The target is a PadR family transcriptional regulator from an unclassified Phenylobacterium.

Target sequence: MPEAIEIQLKKGALELCVLALLSHQDSYAYEIASRLADAIGMGEGTIYPLMRRLQGDGLVETYLVESPSGPPRKYYRLSESGRKTFEGQKDAWTSFSGAVDQIVFGGAE

Starting binder sequence: SSREAERIARALGEREPEFRQAAQALIAVLRAQREGRSREEMRRLLDRAEGYLSLAGMESDDVEVYEFMARLLRRLKAEQ

The two are predicted to dock like this:
């Protein structure tokens, strides 16, 4: 099934997916973009505006990590506010997606 | 082809200043691959290209240029 059937559907879950990845491990934007492209077919270049917004909203913090062969990488980690937001979004998604599935698939048992 | 990818990367780097260093780094990878350089040197050049592409993505909203370079970089990593 094409993962890019509807870009609007992916946008609704994008922030949750980014926060989820960061809940497991600090990462930098190229790595996050690559993993989301592989998993849900999101365009890799769309991640950067989102990361700027998350930082501006205080949901992520940044630090620099030196690279042995190239420029330093800007790593992101969840702030305490970001972890709370992730947990709330995860719960909301579970409820919302369950309700949508019931309607779409007719609640078949 | 490798040479076609180099030509396109060079043109994009000349057109989009934020991607110039990423383009130059990708060209270095392409040339090193054609020259049969060592696995360790290829890893270093690939890591360098990834870093410059990440910087360009943070500084530019040009999604199409970013995605071309990102696909090229991923292909080159897979070929190693």

All structures and binding effects described here are computed predictions, not laboratory measurements.

## Round 1: G51D

G51D, in the binder's third helix, is predicted to leave binding about the same. The glycine only grazes the target's P71 and R73. Aspartate hydrogen-bonds to the target's S67 and G70 backbone, rests against S69, G70 and P71, and forms a salt bridge with R73. Meanwhile, binder D47 loses its own bonds to S69 and R73. The two aspartates may be competing for the same patch, so that gains and losses cancel. The starting design remains the incumbent.

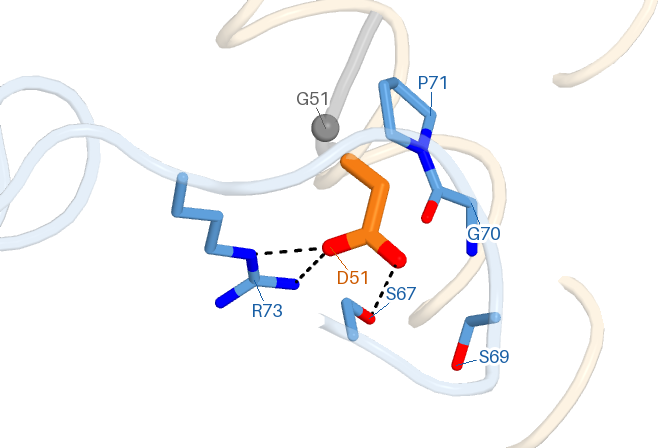
G51D beside the target's S67, S69, G70, P71 and R73, with the old side chain in gray, the new one in orange and target residues in blue. In every panel, a dashed line is a polar contact in that particular model; some don't hold up in repeat predictions, and the text doesn't count them.

## Round 2: R74M

R74M is predicted to bind far worse. Binder R74, in helix 4, forms a salt bridge with the target's E44, and with methionine there is no reliable model of the complex. Methionine is long and flexible but offers a carboxylate neither charge nor a hydrogen-bond donor, which suggests that E44 needs a polar partner here. The swap is dropped.

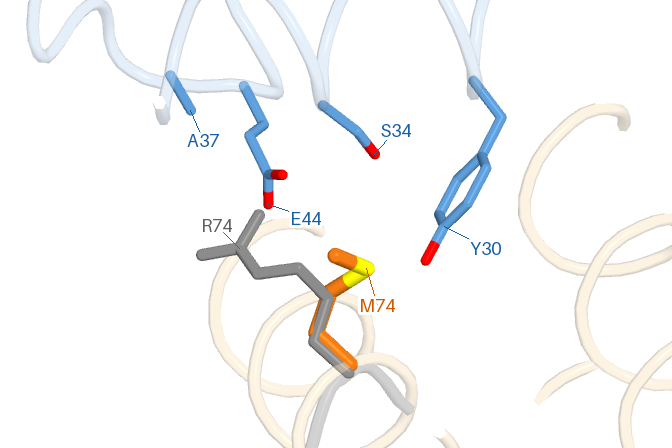
R74M laid onto the earlier design's pose, with the target's Y30, S34, A37 and E44.

## Round 3: S54G

S54G is expected to make little difference. The binder's serine, in helix 3, sits at the edge of contact with the target's Y28, Y30 and Y48. Glycine only brushes Y48, and neighboring binder L53 comes away from Y30. Serine apparently contributes too little for its removal to matter, and the incumbent stands.

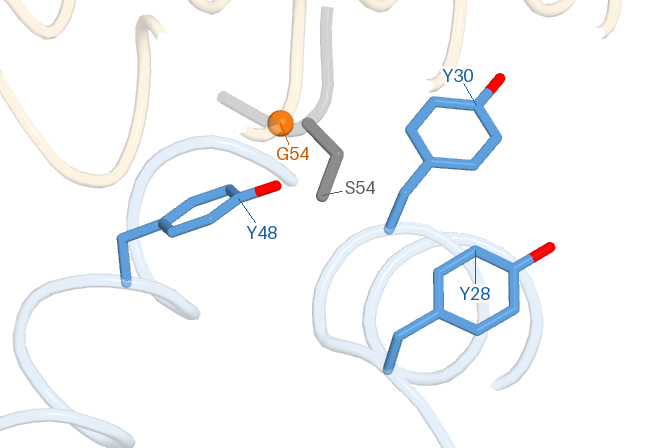
S54G near the target's Y28, Y30 and Y48.

## Round 4: D47E

With D47E, predicted binding is essentially unchanged. Binder D47, in helix 3, hydrogen-bonds to the target's S67 and S69 and engages R73 through both a backbone hydrogen bond and a salt bridge. Glutamate, one carbon longer, keeps the S69 and backbone bonds but loses the other two, which therefore seem dispensable. D47 stays.

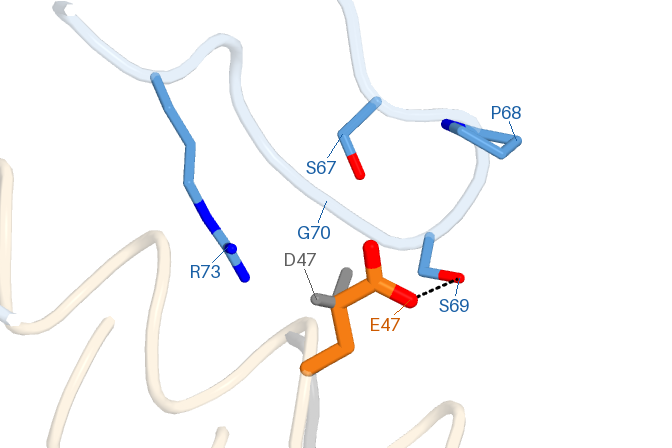
D47E with the target's S67, P68, S69, G70 and R73.

## Round 5: E50S

E50S is expected to hurt badly. From helix 3, binder E50 lies against the target's Y28 and Y30, hydrogen-bonds to Y28 and forms a salt bridge with R73. The serine variant cannot be placed on the target with confidence. Serine is probably too short to stand in for glutamate, but reach and charge disappear together, so this swap cannot tell us which matters more. E50 is retained.

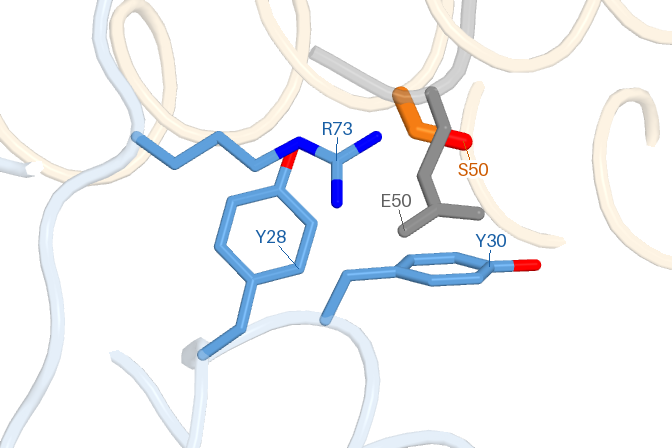
E50S with the target's Y28, Y30 and R73.

## Round 6: Y66I

Y66I is predicted to bind about as well as the incumbent. The binder's tyrosine, in helix 4, covers the target's E44, G45 and Y48 and hydrogen-bonds to Y48. Isoleucine keeps only the packing on G45 and Y48. Nearby, binder M58 leaves Y48, while binder G57 gains a backbone hydrogen bond to the target's R52. A smaller hydrophobic side chain appears sufficient, but with no gain the swap is not kept.

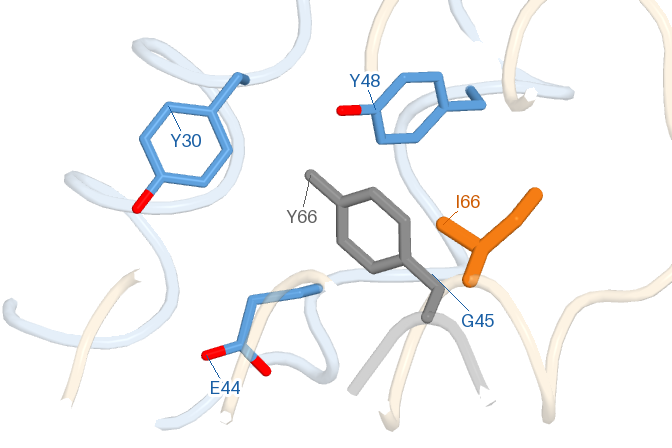
Y66I with the target's Y30, E44, G45 and Y48.

## Round 7: Y52K

Predicted binding is much worse with Y52K. Binder Y52, in helix 3, rests on P71 in a target loop, and the lysine variant yields no trustworthy bound arrangement. Aromatic rings stack well on proline, whereas lysine has no flat face and brings a charge that favors water. That may explain the loss, although the tyrosine could also be supporting the binder's own fold. The incumbent is unchanged.

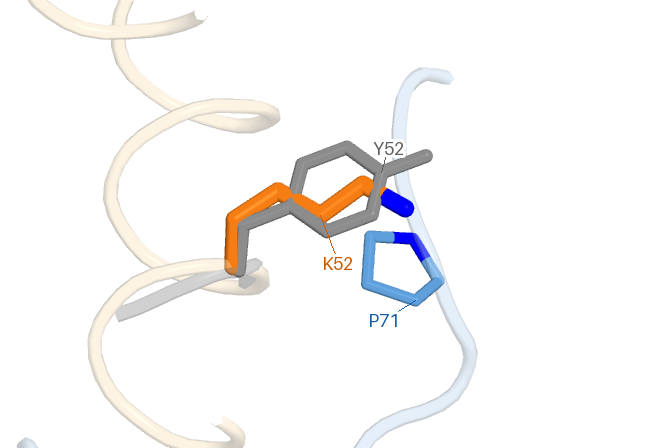
Y52K laid onto the earlier design's pose, beside the target's P71.

## Round 8: R44A

R44A is expected to neither help nor hurt. Binder R44, in helix 3, hardly reaches the target's S69, and the same is true of alanine. Since a large charged side chain can go without consequence, this position probably lies outside the working interface. The swap is not carried forward.

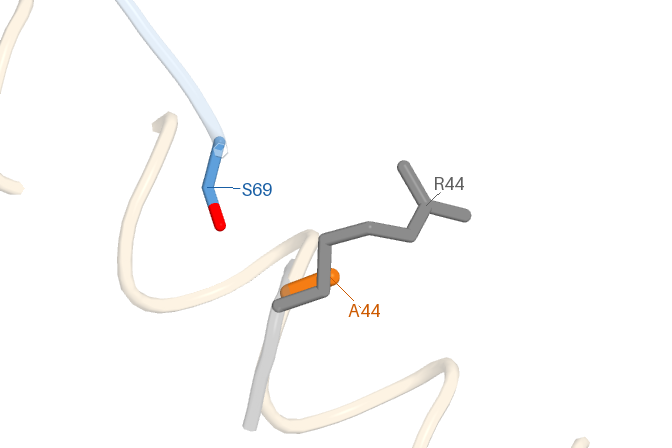
R44A near the target's S69.

## Round 9: E67D

E67D is predicted to bind better. Binder E67, in helix 4, leans on the target's G43 and hydrogen-bonds to the backbone of E44. Aspartate gives up the G43 contact but bonds to the backbones of both E44 and G45. These residues begin a target helix, where exposed backbone NH groups welcome a carboxylate, and the shorter side chain plausibly fits them better.

The gain comes even though D67 sits near the like charge of the target's E44 and binder E50 loses its salt bridge to R73. Binder S54 also settles against the target's Y28. The E67D design becomes the incumbent.

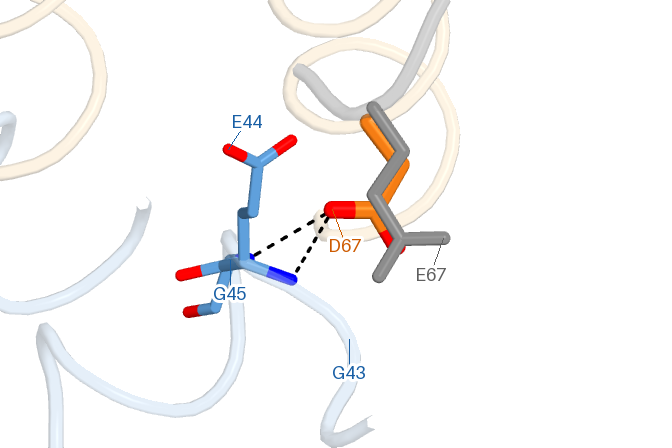
E67D with the target's G43, E44 and G45.

## Round 10: M58E

M58E, made on the new incumbent, is expected to help. Binder M58, at the end of helix 3, packs against the target's Y48 and K74 and makes a backbone hydrogen bond to R52. Glutamate preserves all of this and adds a salt bridge to K74, along with packing and a hydrogen bond to Y76. Elsewhere, binder S54 leaves the target's Y28 and binder R74 loses a hydrogen bond to the target's S34.

The site may prefer a side chain with a polar tip and enough carbon chain to keep packing, though the new contacts alone do not show that charge is responsible. M58E joins E67D in the incumbent.

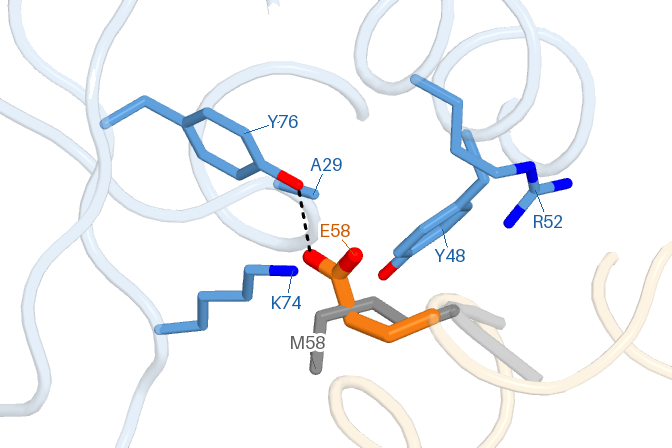
M58E with the target's A29, Y48, R52, K74 and Y76.

## Round 11: R48Q

R48Q has no appreciable effect on predicted binding. In helix 3 of the binder, arginine and glutamine both hydrogen-bond to the backbone of the target's S69 and lie against S69 and G70. A backbone bond does not require a charged partner, which is probably why the neutral amide serves equally well. R48 stays.

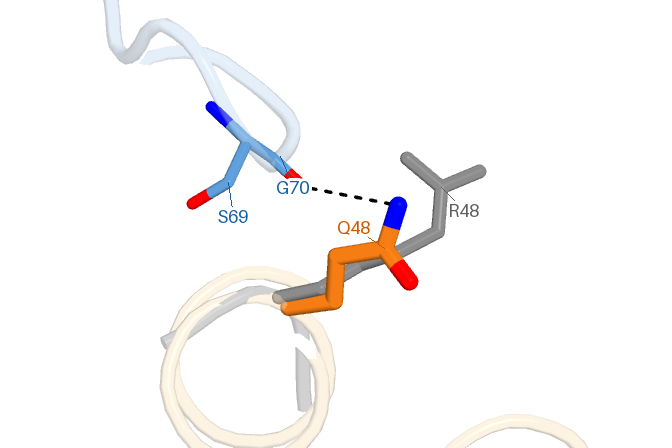
R48Q with the target's S69 and G70.

## Round 12: S54D

S54D is predicted to improve binding. Binder S54 only skims the target's Y28, A29, Y30 and Y48. Aspartate packs against Y30, hydrogen-bonds to its backbone and makes another hydrogen bond to Y48, while binder R48 loses its contact with the target's G70.

Compare round 3, where glycine here cost nothing in the prediction. Together, the two swaps suggest that serine leaves nearby hydrogen-bond donors unused and that a carboxylate can reach them. A position that tolerates trimming can still reward a better side chain. The incumbent now carries S54D/M58E/E67D.

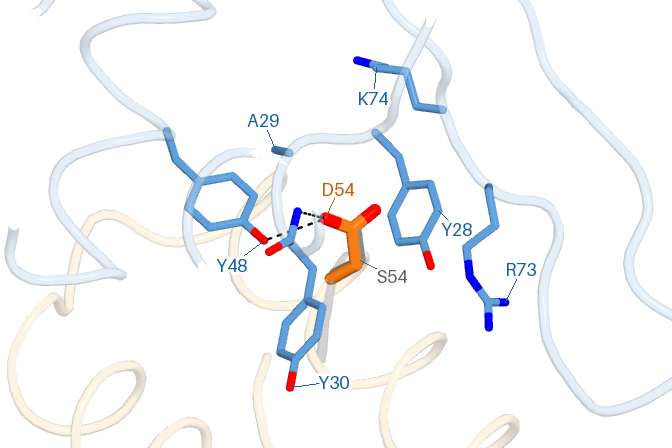
S54D with the target's Y28, A29, Y30, Y48, R73 and K74.

## Round 13: E58Q

E58Q is predicted to bind about as well as the incumbent. Glutamine keeps the packing on the target's Y48 and K74 and the backbone bond to R52, but loses the K74 salt bridge and the contacts with Y76. Binder R44 and R48 gain packing on the target's S69 and G70, respectively, while binder D47 loses its bond to S69.

This refines round 10: the salt bridge seems unnecessary, and the advantage over methionine may come from polarity and shape. The contacts do not fully explain it. E58 is retained.

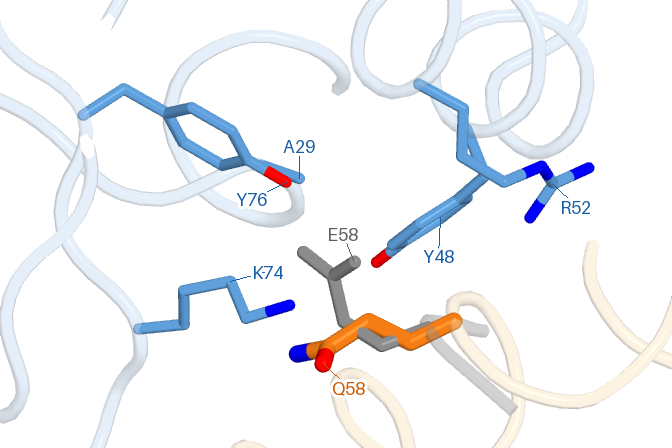
E58Q with the target's A29, Y48, R52, K74 and Y76.

## Round 14: V63P

V63P is expected to be neutral for binding. Binder V63 rests on the target's G45, and proline does the same. Proline often disrupts helices, but this position is near the start of helix 4, where its missing backbone NH usually matters less. The incumbent keeps valine.

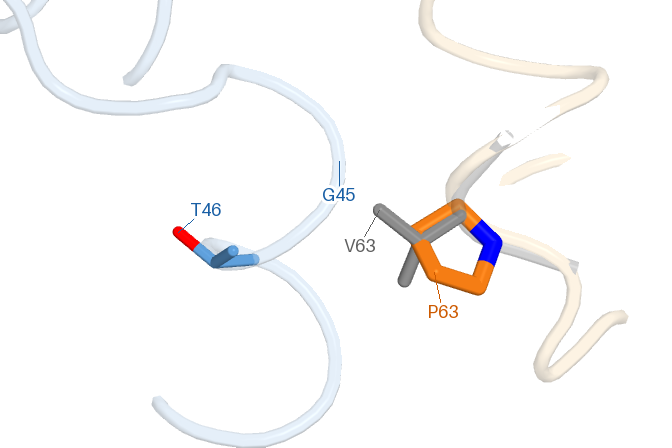
V63P with the target's G45 and T46.

## Round 15: L53I

Predicted binding holds steady with L53I. At this helix 3 position, both leucine and isoleucine pack against the target's Y30, although binder A70 slips away from the target's E44 in the variant. The tyrosine ring seems to accept either hydrophobic shape, and the swap is set aside.

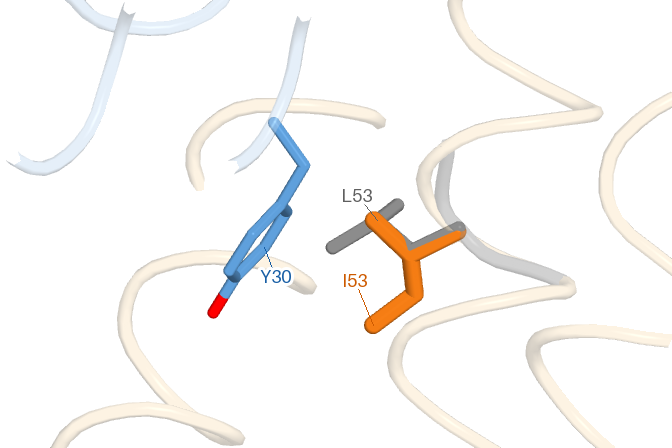
L53I beside the target's Y30.

## Round 16: R74H

R74H is expected to leave binding much as it was. In the incumbent, binder R74 forms salt bridges with the target's D38 and E44. Histidine makes neither, but hydrogen-bonds to E44 and packs against it, while binder A70 loses its contact there.

Set against the large predicted loss with methionine in round 2, this suggests that a hydrogen-bond donor can suffice without a full positive charge. The comparison is imperfect, because the three swaps adopted since then may cushion the change. R74 stays.

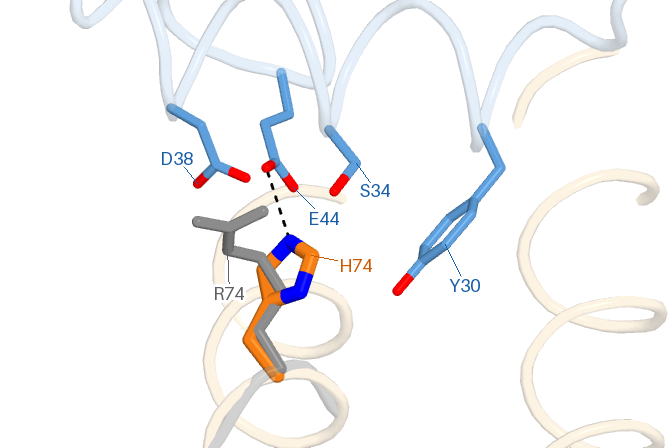
R74H with the target's Y30, S34, D38 and E44.

## What the predictions favor

The best design carries S54D/M58E/E67D. It is predicted to bind far better than the starting binder, and its interface is modelled with confidence.

Final binder sequence: SSREAERIARALGEREPEFRQAAQALIAVLRAQREGRSREEMRRLLDRAEGYLDLAGEESDDVEVYDFMARLLRRLKAEQ

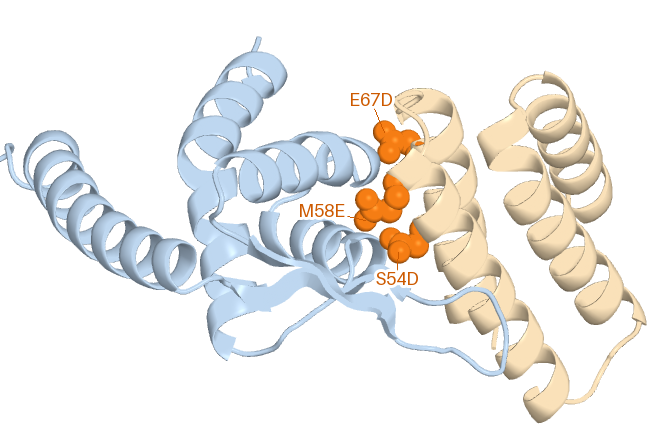
The whole final complex, with the target in pale blue, the binder in pale orange and the side chains that differ from the start as orange spheres.

The predictions favor a binder that presents helices 3 and 4 to this target, with three positions appearing to anchor it. Binder position 50 suits a glutamate that reaches the target's Y28, Y30 and R73. Position 52 suits a tyrosine against the target's P71. Position 74 needs a polar partner for the target's E44, such as arginine or, at least in the improved design, histidine.

The predicted gains come from well-placed polar groups. Aspartate at binder position 54 engages the target's Y30 backbone and Y48, and aspartate at 67 meets the backbone of the target's E44 and G45. At 58, glutamate or glutamine fits against the target's Y48 and K74.

Other binder positions are more forgiving. Positions 53, 63 and 66 accept alternative hydrophobic side chains, 47 and 48 accept similar polar ones, and 44 can be trimmed to alanine.

The changes to avoid are shortening binder E50 to serine, replacing the ring of Y52 with lysine, and putting a nonpolar side chain like methionine at 74. Nor do the predictions reward extra contacts for their own sake, as when aspartate at 51 takes over partners that D47 already holds.